# A nanobody interface with a Serratia DUF551 domain

The target is a DUF551 domain-containing protein from Serratia, and the sequence used may be just one domain of it. The binder is a 112-residue nanobody.

Target sequence: MIFKLEFLPSSVTPPPDSQGKKHLVICDEGDYFLGHPMFDNEGDFLCFIVDEIGDSGFPFHQDDYVAWASLPDTDGVTER

Starting nanobody: EVQLVESGGGLVQAGGSLRLSCVASGIDAEDLNVAWYRQPPGNERDWVATIINDETHYADSVKGRFTVSRDNAKNTLYLQMNSLEPEDTATYYCWDLERRIWGQGTLVTVSS

In silico complex, binder last:
């Protein structure tokens, strides 16, 4: 079984129903970060909050990354 | 036009406390999502803390010592800094996450 990630450019913002869900974010230099999207009270995308070694909750705005992907639900992946 | 003005910096001894203010104009503070950054002398700006819709996040170096809060009646965001260390010496900035506007900064000096 092959699981695929669909990467979207930073010009496409994640939908509000993805709040709290894990995402993979690619920065300008090609590094990957795990994060989640944050939205304002009107549902508009603000930034990803990403984790790095030694820091938690670092904000990435649309100019700070080049692509992102929603990570799949792992519940079905761990079964045989 | 949205403007942010930081204040409350000063000289404090190690172990002391300060509260920084970020006063907003042109926007209600309840609608403002902010990151605090600091720039140590001769270094680049480092992220400190973020408040988005009252959710707060902190850099590991300040976690447990610094707290971000909001006072909508005064149109102000606060950074409460406790247990200050000489390594906390920097110019502190508030940053509007949505409009991408910096304040002018306020200097904090922590002496040993």
């Amino acid at each position: 079984m092959i699981f695929k990630l669909e990467f979207l450019p930073s010009s496409v913002t994640p939908p509000p129903d993805s709040q709290g869900k894990k995402h993979l974010v690619i920065c300008d230099e090609g590094d990957y970060f795990l994060g989640h999207p944050m939205f304002d009270n009107e549902g508009d995308f603000l930034c990803f909050i990403v984790d790095e070694i030694g820091d938690s909750g670092f904000p990435f705005h649309q100019d700070d990354y080049v692509a992102w992907a929603s990570l799949p639900d792992t519940d079905g992946v761990t079964e045989r | 036009e949205v403007q942010l003005v930081e204040s409350g910096g000063g000289l404090v001894q190690a172990g002391g406390s300060l509260r920084l203010s970020c006063v907003a104009s042109g926007i209600d503070a309840e609608d403002l999502n902010v990151a605090w950054y600091r720039q140590p002398p001769g270094n680049e700006r480092d992220w400190v803390a973020t408040i988005i819709n009252d959710e707060t996040h902190y850099a590991d170096s300040v976690k447990g010592r610094f707290t971000v809060s909001r006072d909508n009646a005064k149109n102000t965001l606060y950074l409460q800094m406790n247990s200050l260390e000489p390594e906390d010496t920097a110019t502190y900035y508030c940053w509007d996450l949505e409009r991408r506007i910096w304040g002018q900064g306020t200097l904090v000096t922590v002496s040993s």

Numbering is sequential along each chain. Target residues are labelled as such, and all others are the nanobody's. The site comprises target strand residues M38, F39, L46, C47 and I49, an acidic target loop carrying D40, E42 and D44, and the target loop from S56 to D64.

Structures and binding effects alike are evaluated in silico, not measured. Each variant is made from the running best, initially the starting nanobody.

## CDR2, CDR3 and the acidic loop

The first variant combines E55→D, H57→S and E98→D. E55 grazes target M38, H57 rests on target I49 and G57, and E98 lies against target L46, near the like charge of target D40. Binding to the target is examined, and the predicted result is a loss relative to the running best. No reliable pose emerges. Serine may give up useful surface, while aspartate at 98 retains the opposing negative charge.

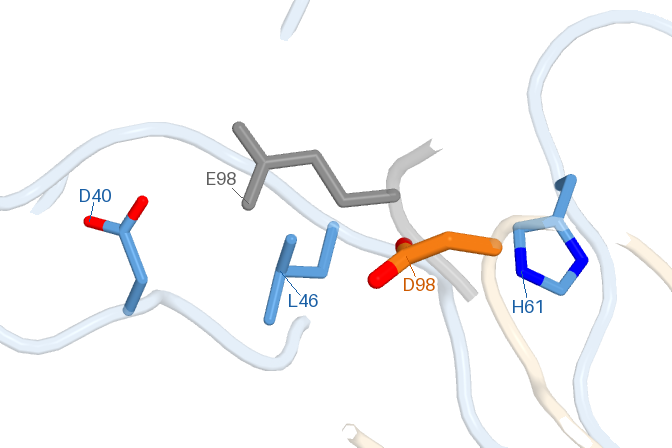
E98→D near target D40, L46 and H61, with the old side chain gray, the new one orange and target residues blue. In every panel, a dashed line is a polar contact in that particular model; only those that persist from model to model count as bonds in the text.

N53→F and L97→Y alter an asparagine hydrogen-bonded to the backbone of target F39 and a leucine touching target H61. Predicted affinity after these mutations is reduced. The complex cannot be placed with confidence. Phenylalanine cannot make that hydrogen bond, and tyrosine may be too bulky.

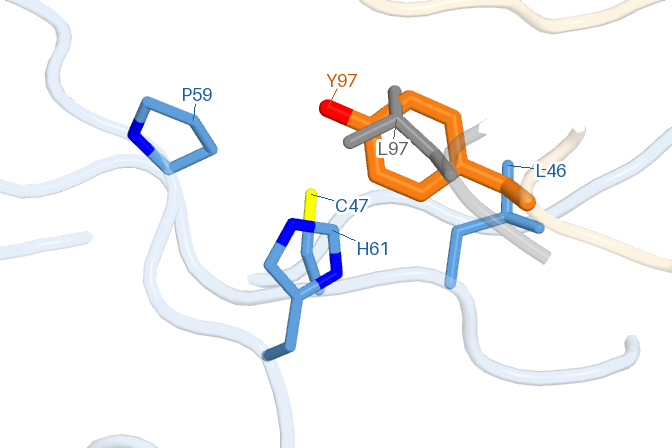
L97→Y with target L46, C47, P59 and H61.

T50→S trims a residue at the edge of target G57 and P59, while E98→K reverses the charge beside target D40 and L46. In terms of predicted binding, the pair is an improvement over the running best and is carried forward. K98 forms salt bridges with target D40 and D44, and S50 still brushes target P59. Turning repulsion into attraction probably outweighs the contacts lost with target I49 and H61, although neither mutation is tested alone.

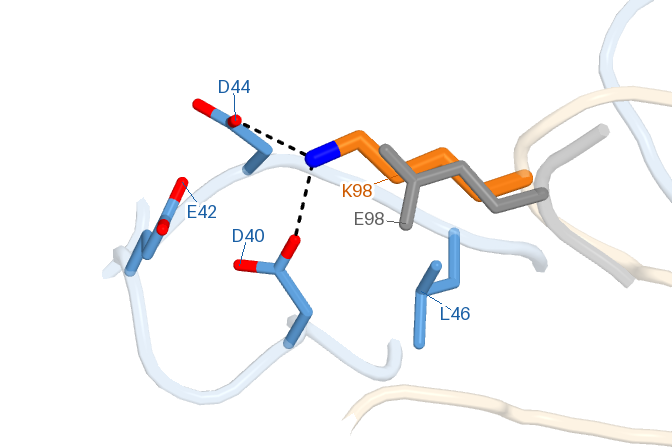
E98→K with target D40, E42, D44 and L46.

I52→V, L97→I and K98→R change the residues on target M38 and I49, on target P59, and at the acidic loop, respectively. Modelled binding shows a large loss relative to the running best. No dependable pose remains. All three mutations are conservative, which suggests that shape matters as well as chemical class.

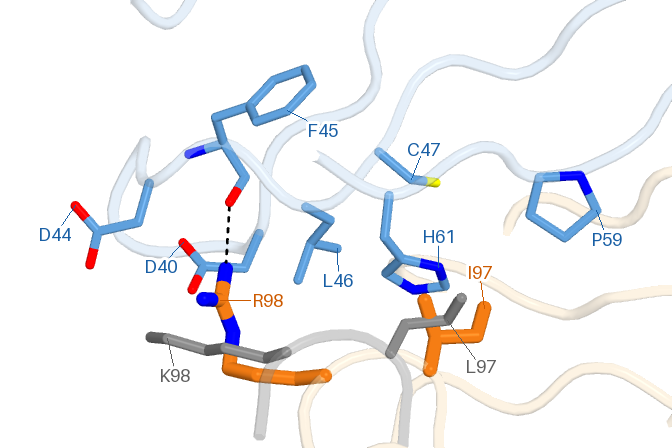
K98→R and L97→I with target D40, D44, L46 and P59.

## Packing around target M38 and H61

In E55→D, H57→W and W95→L, the outgoing E55 skims target M38, H57 lies on target G57, and W95 now lacks a stable contact. Affinity is predicted to improve, and all three are kept. W57 covers target M38 as well as G57, D55 stays marginal and L95 just reaches target H61. The broad indole ring may supply enough nonpolar contact to offset the loss of the R100 salt bridge to target D63.

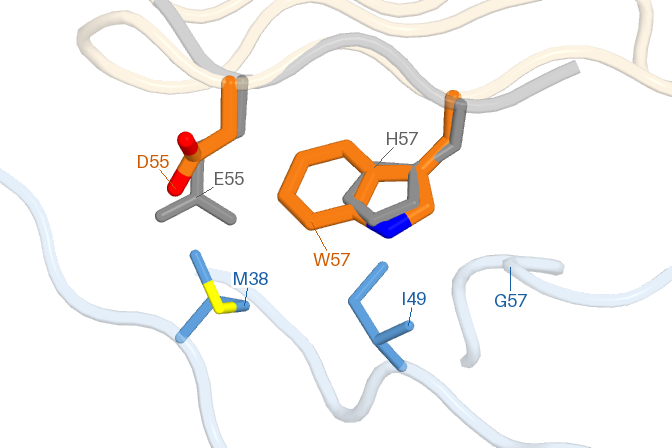
H57→W and E55→D with target M38, I49 and G57.

D55→N, L97→G and R100→S affect a slight contact with target M38, packing on target H61 and a hydrogen bond to target Q62. For computed binding, this is a long step backward from the running best. The pose is uncertain, plausibly because two contacting CDR3 side chains are cut away.

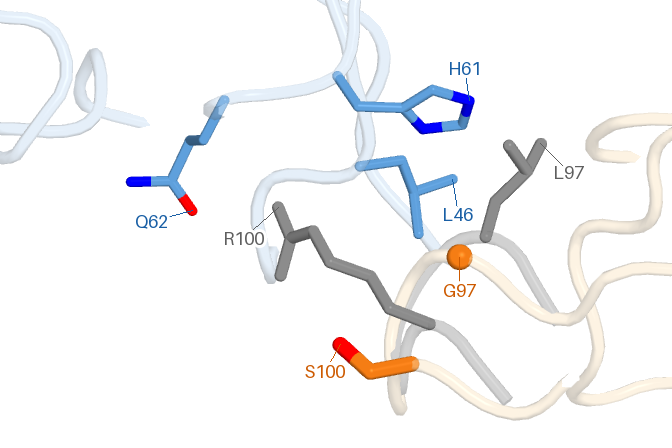
R100→S and L97→G, overlaid on the earlier pose, with target L46, H61 and Q62.

The next variant carries S50→G, I52→M and R100→E. S50 grazes target P59, I52 meets target M38, and R100 hydrogen-bonds to target Q62. The predicted result is a loss relative to the running best. G50 makes no lasting contact, M52 touches target M38 and P59, and W47 and W57 leave target G57. E100 hydrogen-bonds to target H61 but sits near target D63, where repulsion is a likely cost.

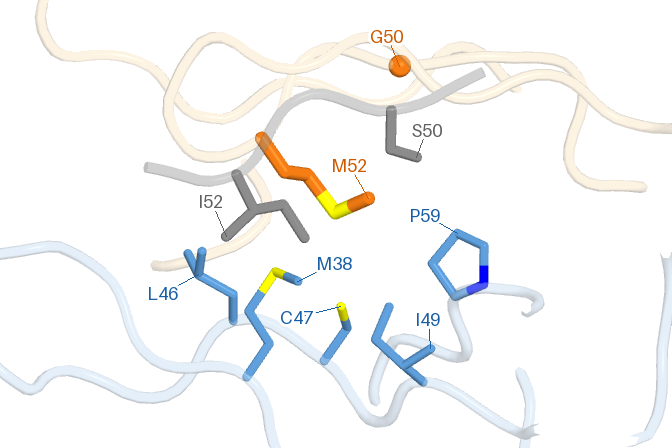
I52→M and S50→G with target M38, L46, C47, I49 and P59.

A59→G, L95→A and L97→M replace light contacts with target D55 and H61, and a firmer one with target H61, respectively. Expected affinity is sharply reduced. No convincing complex forms, perhaps because both leucines beside the histidine are lost.

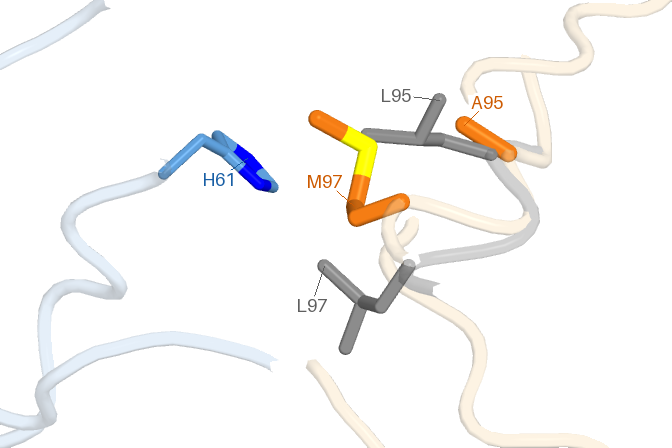
L97→M and L95→A, overlaid on the earlier pose, with target H61.

I52→M and A59→V change the residue on target M38 and one that skims target D55. In predicted binding, this improves on the running best, and both are retained. M52 reaches target M38, L46 and C47, while V59 has no steady partner. N53 also packs against target D40, and R100 regains its salt bridge to target D63. Flexible methionine appears to suit this nonpolar patch, and the earlier loss with M52 may reflect its companion mutations.

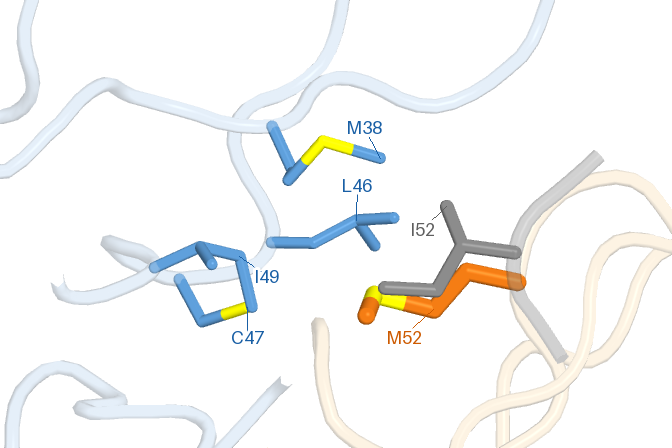
I52→M with target M38, L46, C47 and I49.

## Contacts across the CDR loops

N33→M, Y58→H and K98→L alter packing on target L46, a glancing contact with target S56, and the salt bridges to target D40 and D44. Modelled binding falls far below the running best. No pose is well supported, and leucine cannot pair with the target's carboxylates.

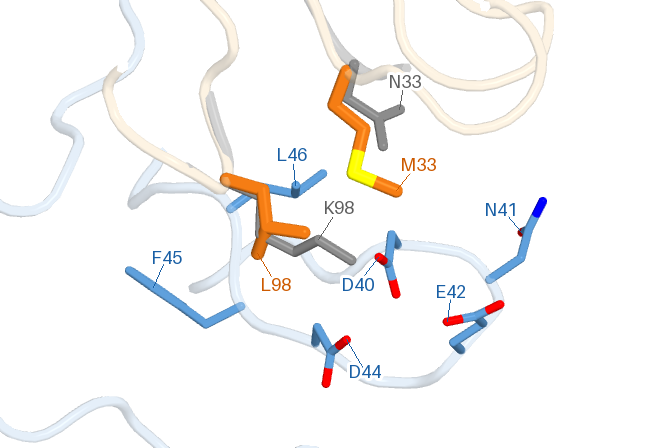
K98→L and N33→M, overlaid on the earlier pose, with target D40, D44 and L46.

N33→F, K98→N and R100→Y replace the neighbour of target L46, the lysine paired with target D40 and D44, and the arginine lying along target H61, Q62 and D63. Predicted affinity is greatly reduced. The pose is unresolved, plausibly because both positive charges facing acidic residues disappear.

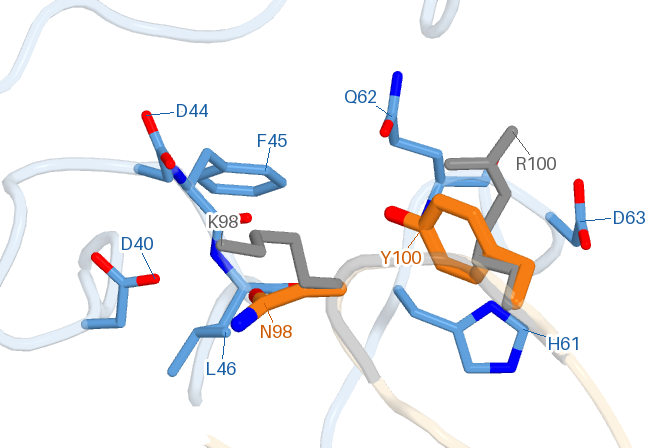
R100→Y and K98→N, overlaid on the earlier pose, with target D40, D44, H61, Q62 and D63.

Y58→L, L97→D and K98→R change a marginal contact with target S56, packing on target P59 and H61, and the acidic loop's partner. In computed binding, the variant is a major step backward. No trustworthy pose results. Burying aspartate where leucine sat is probably costly.

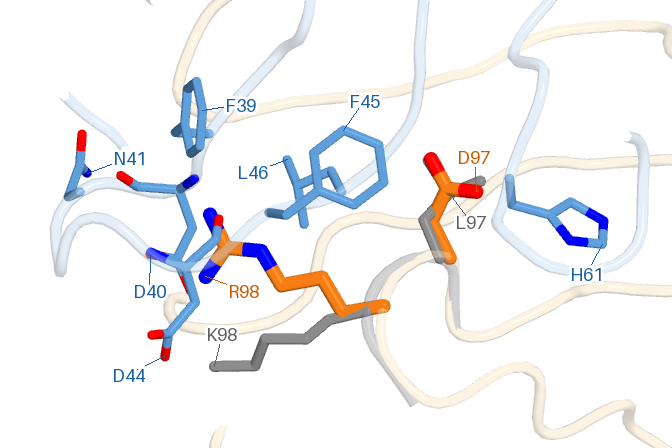
K98→R and L97→D, overlaid on the earlier pose, with target D40, D44, L46 and H61.

S50→T, W57→N and L95→W affect residues that brush target P59, cover target M38 and G57, and rest on target H61, respectively. The prediction is a large loss relative to the running best. T50 and W95 keep similar contacts and K98 gains target E42, but N57 has no stable partner and L97 leaves target P59. This fits a need for broad packing at position 57.

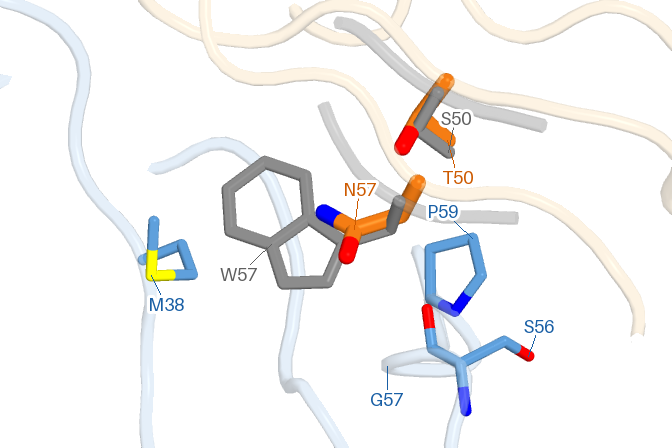
W57→N and S50→T with target M38, S56, G57 and P59.

L97→F, K98→G and R100→G replace the CDR3 contacts with target P59 and H61, the acidic loop, and target H61 to D63. Expected affinity drops steeply. No confident placement is found. The glycines remove the salt bridges and may also loosen the loop.

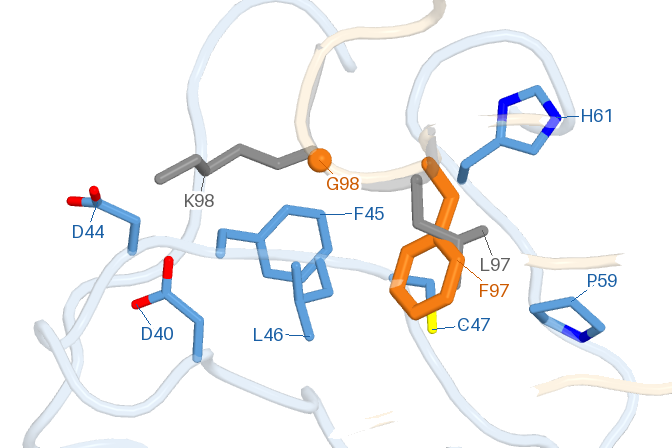
L97→F and K98→G, overlaid on the earlier pose, with target D40, D44, P59 and H61.

## The periphery and the target S56–D64 loop

D31→N, L32→V and D54→T involve residues with no steady target contact. In predicted binding, the set is an improvement over the running best and is carried forward. The new residues make no steady contact either, though K98 adds a salt bridge to target E42. Their own contacts do not explain the gain, but shedding two negative charges may help against an acidic site.

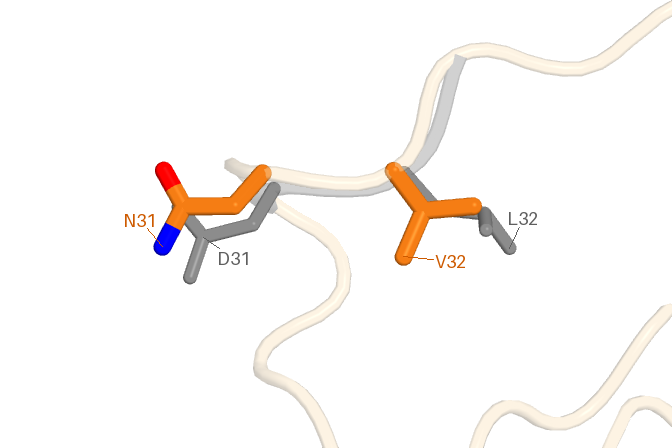
D31→N and L32→V, with no target residue close enough to be drawn.

Y58→I and L97→R change residues that graze target S56 and pack on target P59 and H61. The computed result is a heavy loss relative to the running best. The pose shifts: I58 loses contact, R97 keeps only target H61, and W47 leaves target S56, G57 and P59. A long, charged side chain seems a poor substitute for leucine here.

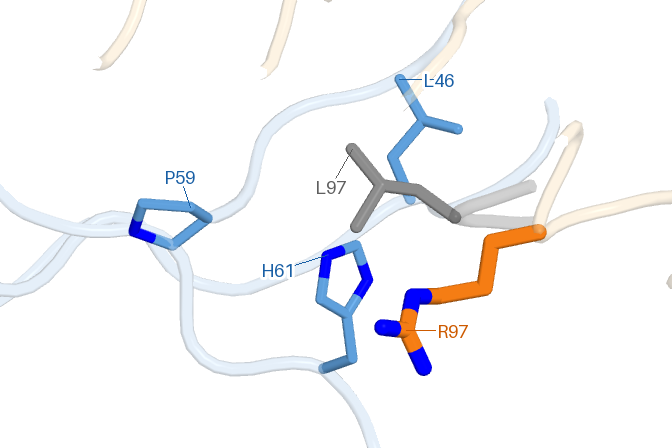
L97→R with target L46, P59 and H61.

N33→L, S50→Y and R100→G alter packing on target L46, a slight contact with target P59, and the arginine that meets target H61, Q62 and D63. Predicted affinity is much reduced. The pose is indeterminate. Tyrosine may crowd the interface, while glycine forfeits a salt bridge.

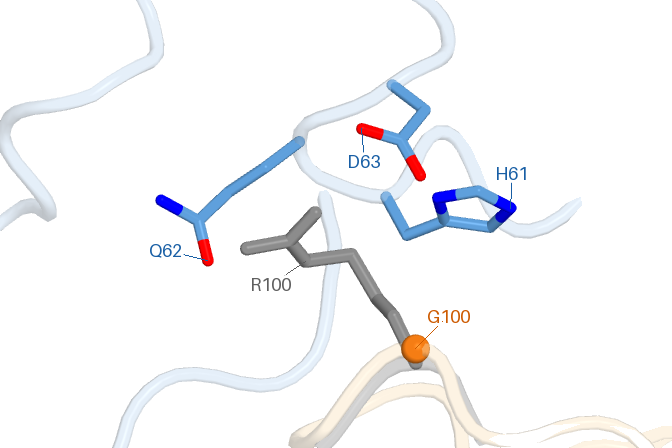
R100→G, overlaid on the earlier pose, with target H61, Q62 and D63.

D55→L and R100→K replace a residue skimming target M38 and the partner of target D63. For modelled binding, this is a large step backward. L55 remains marginal, K100 hydrogen-bonds to target Q62 without bridging to target D63, and W47 leaves target S56 and G57. Arginine's reach and flat guanidinium group may matter beyond its charge.

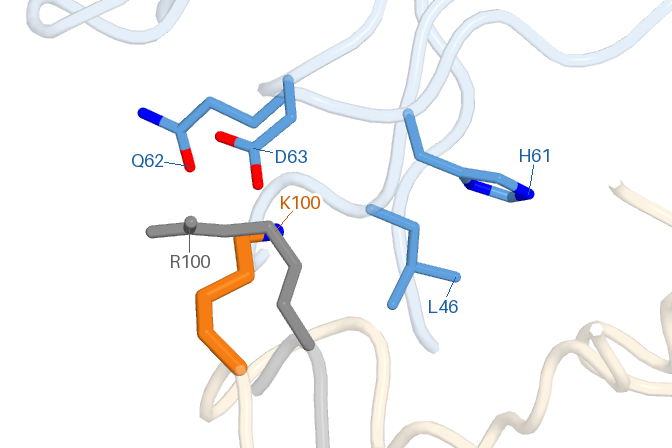
R100→K with target L46, H61, Q62 and D63.

L97→R and K98→R replace the packing on target P59 and H61 and the lysine bridging target D40, E42 and D44. The predicted result is a severe loss relative to the running best. No credible pose is obtained, suggesting that extra positive charge cannot substitute for fit.

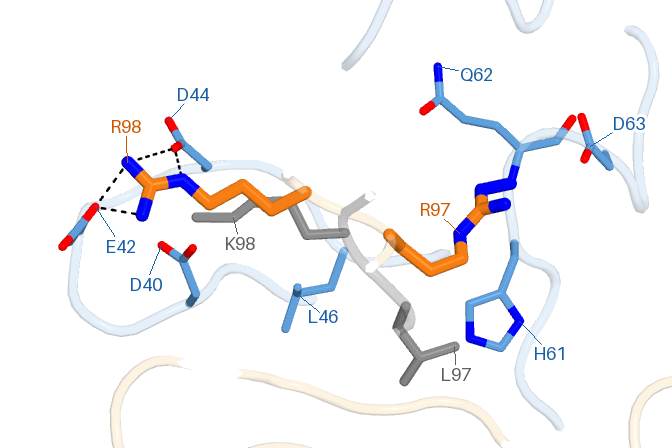
K98→R and L97→R with target D40, E42, D44 and H61.

## What the target wants from a binder

The overall best carries D31→N, L32→V, T50→S, I52→M, D54→T, E55→D, H57→W, A59→V, W95→L and E98→K. Its modelled interface is confident, and its predicted binding is far better than at the start.

Final nanobody: EVQLVESGGGLVQAGGSLRLSCVASGIDAENVNVAWYRQPPGNERDWVASIMNTDTWYVDSVKGRFTVSRDNAKNTLYLQMNSLEPEDTATYYCLDLKRRIWGQGTLVTVSS

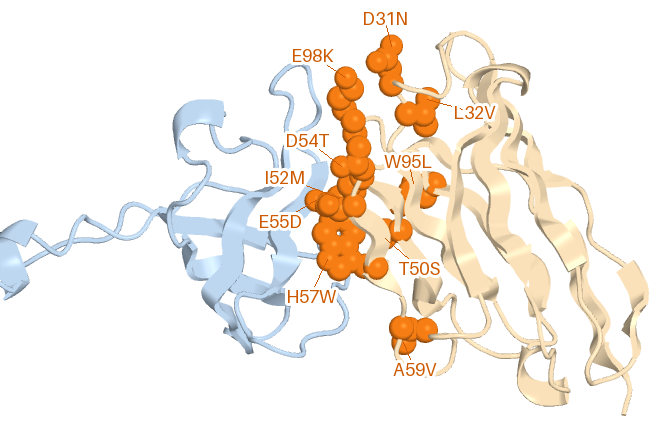
The final complex, with the target pale blue, the nanobody pale orange and side chains that differ from the start as orange spheres.

Because mutations come in groups, single-position preferences are inferences. The predictions favor well-placed positive charges: lysine at 98 for target D40, E42 and D44, and arginine at 100 for target D63. Between these acidic regions they favor nonpolar packing, with M52 on target M38, L46 and C47, W57 on target M38 and G57, L95 on target H61, and L97 on target P59 and H61. Framework W47 lies along target S56 to P59, N53 hydrogen-bonds to the backbone of target F39, and N33 rests on target L46.

The predictions disfavor acidic or neutral residues at 98 and 100, small polar residues at 57, larger nonpolar residues at 33, and changes that pull W47 off the target. Every variant replacing L97 fares worse, as does every exchange of lysine and arginine at 98 or 100, so even conservative substitutions call for caution.